# A minibinder interface with a bacterial DUF192 protein

The target was a bacterial DUF192 domain-containing protein.

Target sequence: MKSVAAWAAAIGVFCVCACSPTTQRDSQPGGSTLSGVWEPEGPTQEVRLPDGSVIEAELRLTPEEQATGMMFRPQLPPDKGMLFLFSTMEPRAFWMYQTNAPLDIIWMDDNKRIVEISENTPPCPSRDARECPTYGGTAHSVYVLEAAAGFVARHNLKIGDQLEF

Starting binder: MYLPSAREFRRFYRDLSRSQKEKVDRIIRELNLEDAKDKGLLFDLLVAGSPDDPAYREVMKYFTEEDLREFREIAEEAFR

All structures and changes in binding described here were predicted by computation, and none was checked by experiment.

## Around target Arg92 and Pro63

The first variant changed binder glutamate 8 to threonine. In the starting design, the initial template for edits, Glu8 formed a salt bridge with target Arg92 and lay near target Glu90. Predicted binding was much weaker. Thr8 made no lasting contact, and binder Tyr2 lost its hydrogen bond to Arg92, suggesting that the bridge outweighed any repulsion from Glu90.

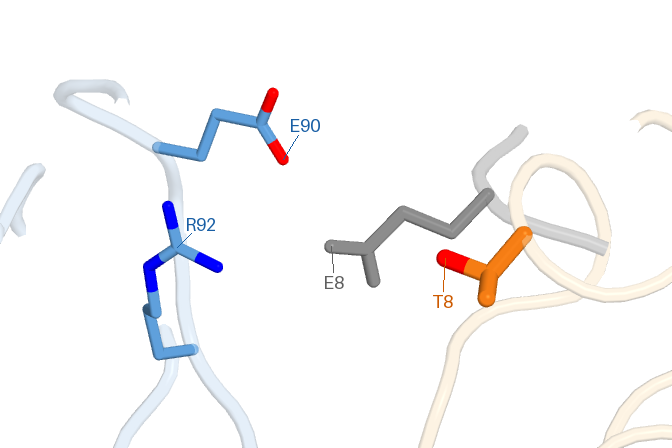
Binder glutamate 8 (gray) to threonine (orange), with target Glu90 and Arg92 (blue). Throughout, dashed lines are the polar contacts of just the one model drawn; the discussion ignores those that don't recur across predictions.

Alanine 75 to tryptophan enlarged a helix 5 residue resting on target Pro63. The variant scored far below the template. Trp75 still touched Pro63, but binder residues 43, 44 and 47 lost contacts, as though the bulky ring had pushed helix 3 away.

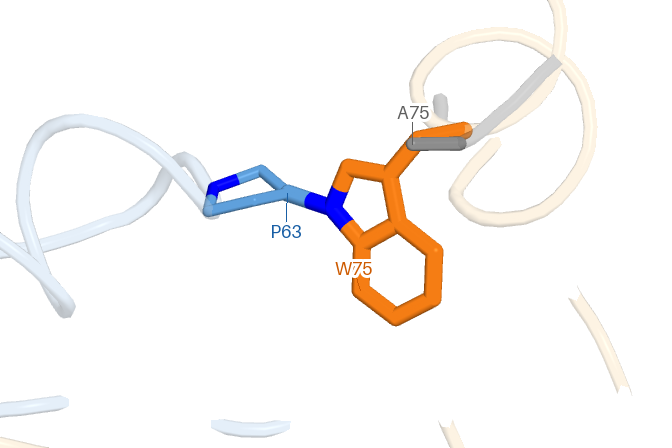
Alanine 75 to tryptophan, beside target Pro63.

In helix 3, phenylalanine 43 to glutamate replaced another neighbor of target Pro63. This was computed to be unfavorable. Glu43 had no steady partner, and its negative charge may have been unwelcome in the region of target Glu64.

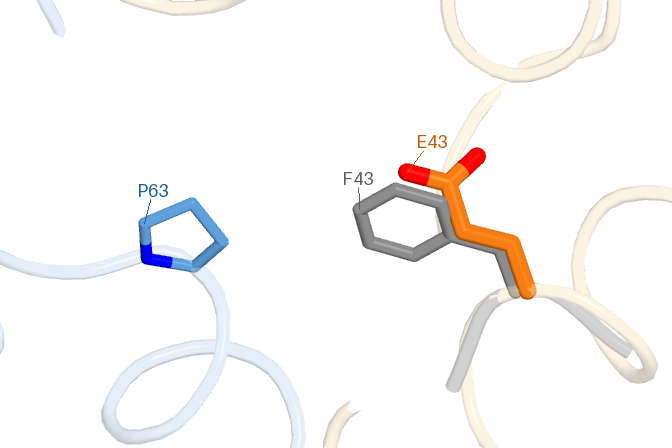
Phenylalanine 43 to glutamate, with target Pro63.

Tyrosine 2 to phenylalanine came with glutamate 76 to proline. Tyr2, in the N-terminal loop, nestled among target Gln66, Phe86, Arg92 and Phe94, while Glu76 touched target Thr62. The pair ranked far worse. Phe2 kept the packing but lost the Arg92 hydrogen bond, Pro76 met target Pro63, and helix 3 shed contacts. The missing hydroxyl, a proline straining helix 5, or both could have been responsible.

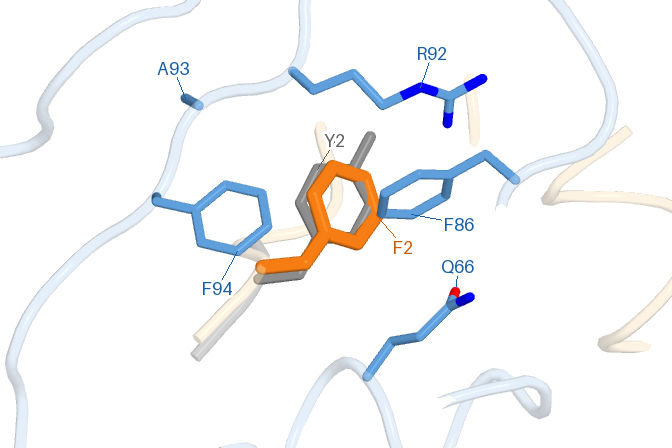
Tyrosine 2 to phenylalanine, among target Gln66, Phe86, Arg92 and Phe94.

## Around target Trp95 and Tyr97

Another variant combined leucine 3 to isoleucine with leucine 31 to phenylalanine. Leu3 lay against target Trp95 and shared a backbone hydrogen bond with target Ala93; Leu31, in helix 2, grazed target Arg130. The combination was predicted to be neutral. Ile3 preserved both interactions, while Phe31 reached target Trp7 and bonded through its backbone to Arg130. These and other added contacts brought no evident gain.

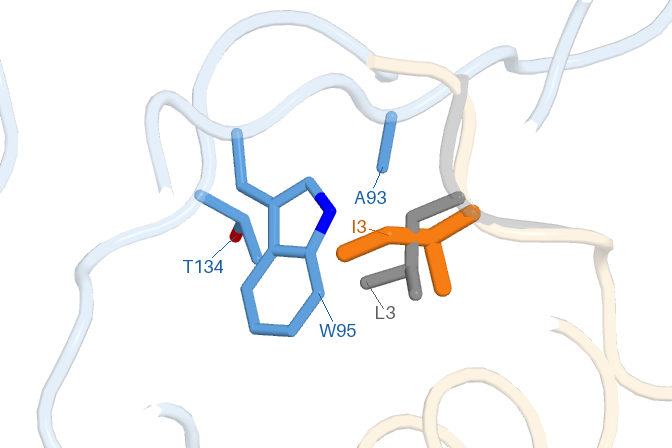
Leucine 3 to isoleucine, with target Ala93, Trp95 and Thr134.

Aspartate 53 to threonine altered a loop residue hydrogen-bonded to target Tyr97. It was predicted to be strongly deleterious. The binder shifted, and Thr53 lay against target Phe14 instead, suggesting that the aspartate had helped hold the binder in place.

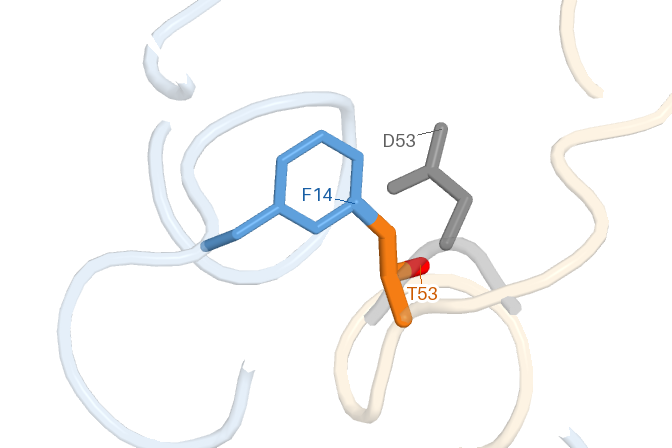
Aspartate 53 to threonine, with target Phe14.

Methionine 1 to alanine was paired with glutamate 77 to aspartate. Met1 touched target Ala67, Thr68, Met71, Trp95 and Tyr97; Glu77, in helix 5, had no steady partner. The variant scored about level with the template. Asp77 stayed uninvolved, while Ala1 retained the Met71 contact and backbone hydrogen bonds to target Trp95 and Glu146. The backbone probably mattered more here than the side chain.

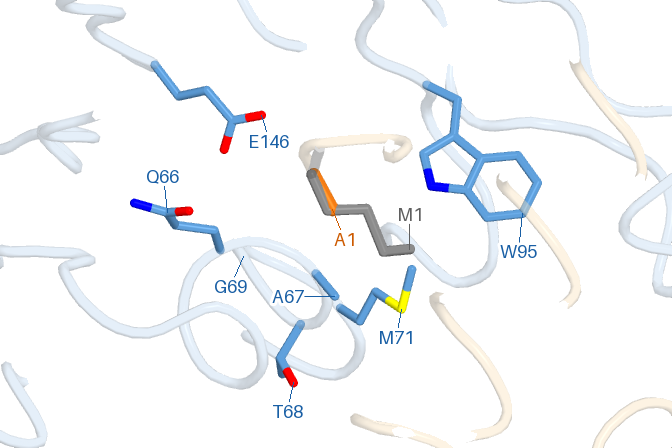
Methionine 1 to alanine, near target Met71, Trp95 and Glu146.

Leucine 41 to asparagine and phenylalanine 43 to serine made helix 3 more polar. Leu41 had touched target Trp95 and Ala129, and Phe43 target Pro63. Predicted binding was far weaker. No reliable binding arrangement emerged, so lost hydrophobic packing was only a plausible cause, and neither edit could be singled out.

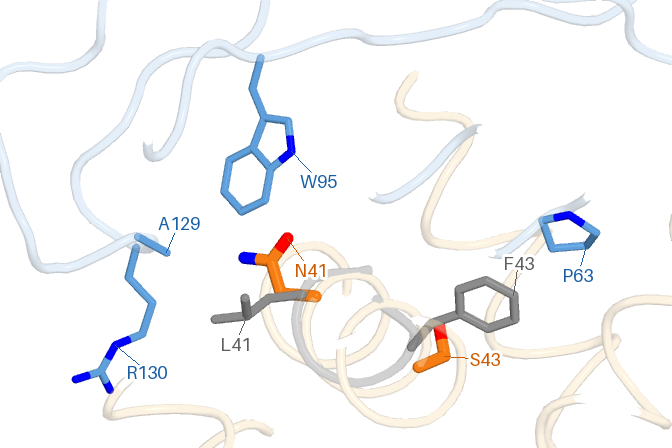
Leucine 41 to asparagine and phenylalanine 43 to serine, overlaid on the template's pose with target Pro63, Trp95, Ala129 and Arg130.

## Loops facing target Glu64 and Gln66

Alanine 48 to glycine removed a methyl group just after helix 3, where the binder met target Glu64. The edit was computed to be favorable, and this variant became the template. Gly48 only brushed target Glu64, Ala67, Thr68 and Met71, while binder Asp52 gained contact with target Phe72. Glycine's small size and backbone freedom may have let the loop settle more comfortably.

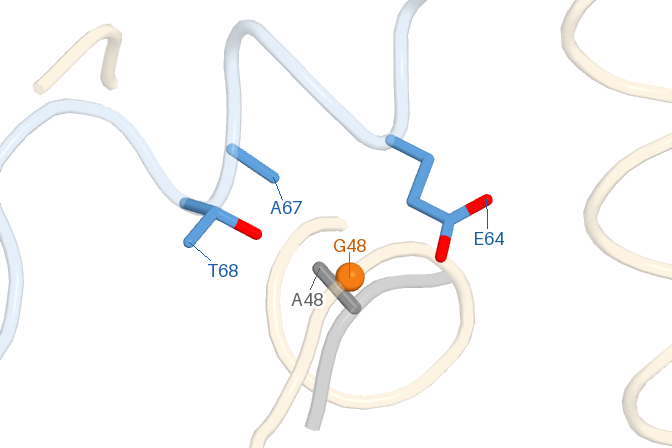
Alanine 48 to glycine, with target Glu64, Ala67 and Thr68.

On the Gly48 template, tyrosine 2 to arginine accompanied arginine 80 to leucine. Tyr2 occupied its site beside target Phe86 and Phe94, and the terminal Arg80 skimmed target Ser87. The variant ranked much worse. Arg2 still met both rings but lost its hold on target Gln66 and Arg92, and Leu80 had no stable contact. Repulsion from Arg92 was a possible cause, although the edits were not separated.

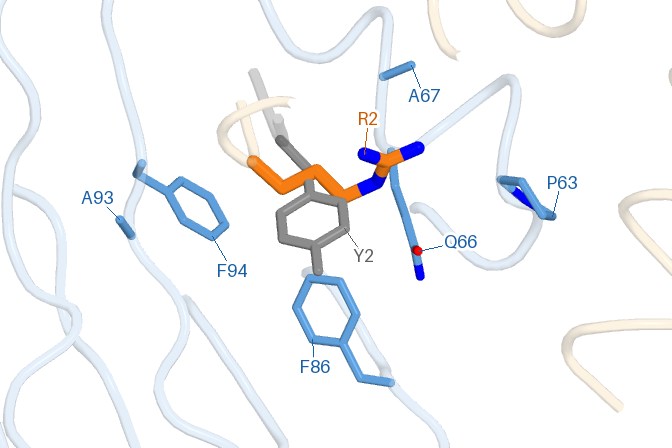
Tyrosine 2 to arginine, near target Gln66, Phe86 and Phe94.

Tyrosine 2 to asparagine, made alone, replaced the ring lying among target Gln66, Phe86, Arg92 and Phe94. It scored far below the template, and the binder could not be placed with confidence. A short polar side chain presumably could not fill this aromatic site.

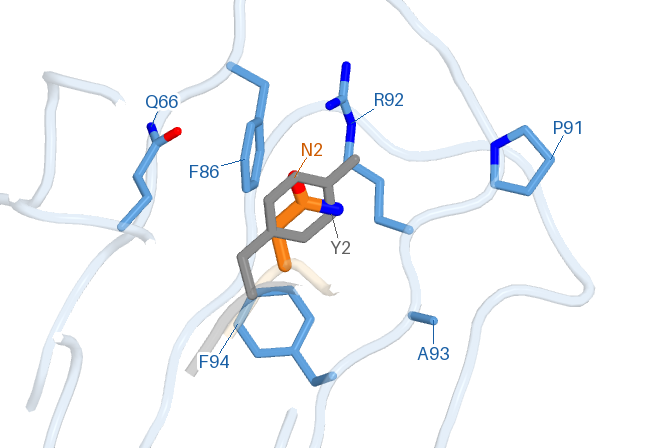
Tyrosine 2 to asparagine, overlaid on the template's pose with target Gln66, Phe86, Arg92 and Phe94.

## Helices facing target Thr62 and Pro63

Phenylalanine 43 to leucine exchanged the ring on target Pro63 for a smaller hydrophobic group. Predicted binding was essentially unchanged, and the template kept Phe43. Leu43 made no steady contact, though binder Glu76 now reached Pro63. The ring's contact thus seemed dispensable, so the earlier glutamate's cost more likely came from its charge or polarity.

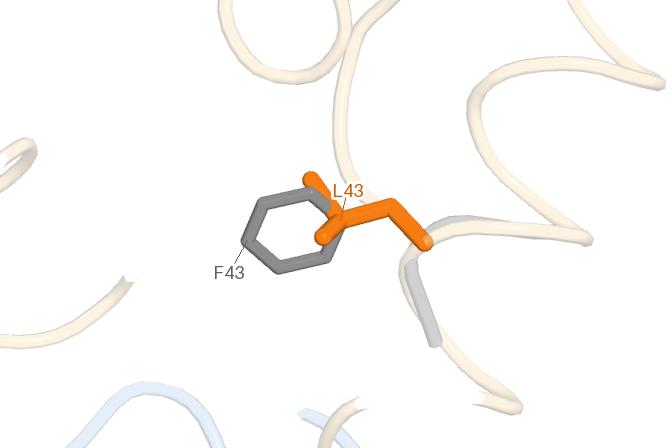
Phenylalanine 43 to leucine, with no target residue near enough to draw.

Phenylalanine 43 to leucine was then joined by glutamate 76 to lysine, at positions touching target Pro63 and Thr62, respectively. This variant ranked worse. Leu43 again lacked a partner, and Lys76 traded Thr62 for Pro63. Since the leucine alone was neutral, the charge reversal probably caused the decline, at least in this pairing.

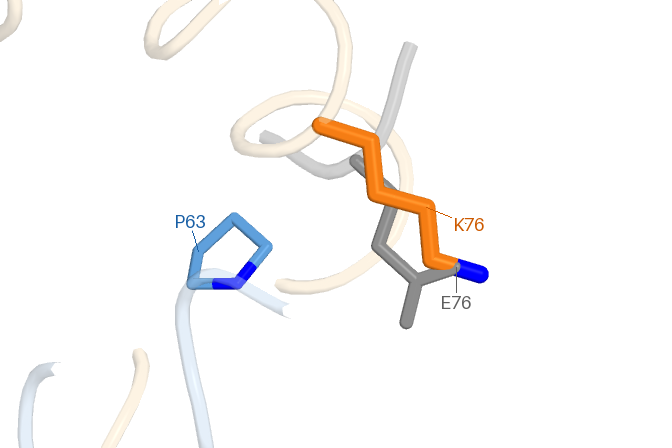
Glutamate 76 to lysine, beside target Pro63.

## Helix 3 and its flanking loops

Asparagine 32 to alanine was combined with aspartate 53 to tyrosine. Asn32 lightly touched target Arg130; Asp53 met target Phe72 and hydrogen-bonded to target Tyr97. The pair was predicted to be deleterious. Ala32 lost contact, and Tyr53 lay against target Trp95, Tyr97 and Ala129 without the hydrogen bond. New packing may not have repaid that loss, though Ala32 could also have contributed.

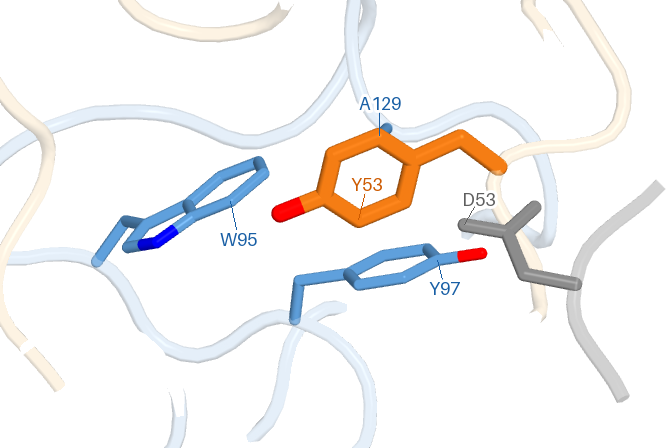
Aspartate 53 to tyrosine, with target Trp95, Tyr97 and Ala129.

Aspartate 53 to glutamate lengthened the partner of target Tyr97, while arginine 72 to histidine replaced a helix 5 residue salt-bridged to target Glu64. Together they scored below the template. Both new residues touched the same partners, but the hydrogen bond and salt bridge were gone. Either loss could have mattered, since polar interactions need suitable geometry and charge as well as proximity.

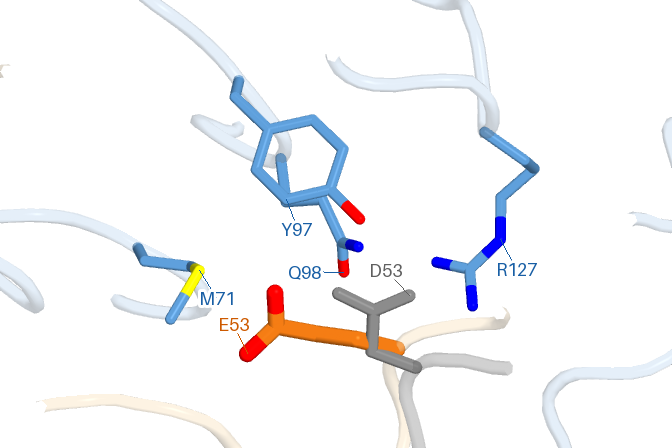
Aspartate 53 to glutamate, near target Met71, Tyr97, Gln98 and Arg127.

Glycine 48 to proline changed the loop residue skirting target Glu64, Ala67, Thr68 and Met71. It was computed to be highly unfavorable. Pro48 made only glancing contacts, binder Ser50 and Asp52 left target Phe72, and binder Asp44 left target Ala67. Proline's rigid ring likely prevented the loop shape that glycine allowed.

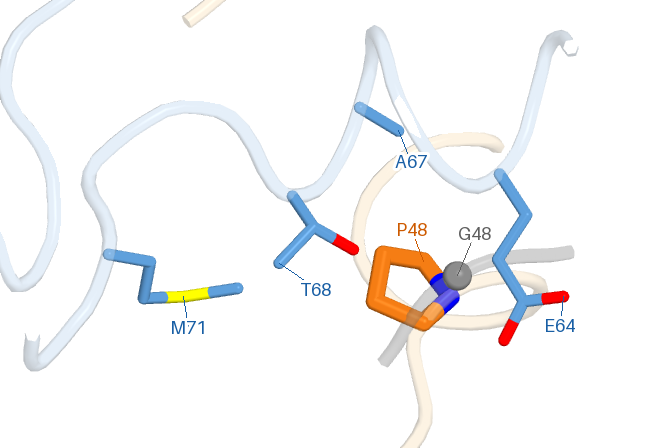
Glycine 48 to proline, with target Glu64, Ala67, Thr68 and Met71.

Leucine 41 to isoleucine came with aspartate 44 to asparagine. Leu41 rested on target Trp95 and Ala129, and Asp44 on target Ala67. Predicted binding was stronger, and both edits were kept. Ile41 added target Arg130 to its partners and Asn44 stayed on Ala67, although binder Met1 and Lys37 lost some packing. A better hydrophobic fit or less negative charge near target Glu64 might have helped, but neither edit was tried alone.

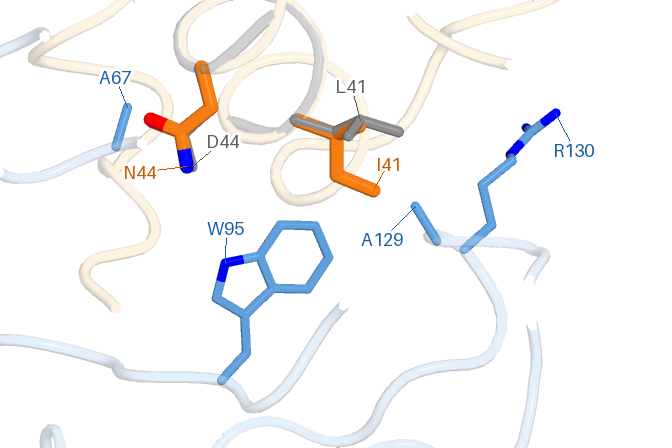
Leucine 41 to isoleucine and aspartate 44 to asparagine, with target Ala67, Trp95, Ala129 and Arg130.

## The whole interface

The best design carried alanine 48 to glycine, leucine 41 to isoleucine and aspartate 44 to asparagine. It ranked far better than the start, with a confidently predicted interface.

Final binder: MYLPSAREFRRFYRDLSRSQKEKVDRIIRELNLEDAKDKGILFNLLVGGSPDDPAYREVMKYFTEEDLREFREIAEEAFR

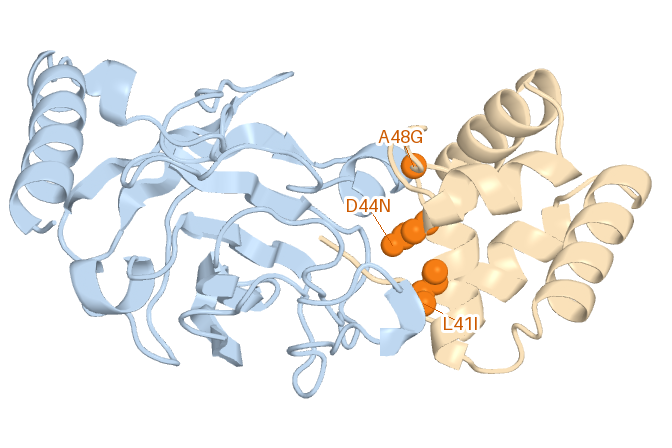
The final complex, with the target pale blue, the binder pale orange and side chains that differ from the start as orange spheres.

The predictions favored a binder whose first three residues made backbone hydrogen bonds to target Trp95, Gln66 and Ala93. Positions 1 and 3 appeared tolerant, but position 2 did best as tyrosine, packing against target Phe86 and Phe94 and hydrogen-bonding to Arg92. The preferred polar pairings were binder Glu8 with target Arg92, binder Asp53 with target Tyr97 and, less certainly, binder Arg72 with target Glu64.

They also favored hydrophobic Ile41 against target Trp95 together with neutral Asn44, a hydrophobic residue at 43, flexible glycine at 48 and small alanine at 75. They argued against bulk at 75, an acid at 43, proline at 48, probably lysine or proline at 76, and trading a well-placed hydrogen bond for extra packing.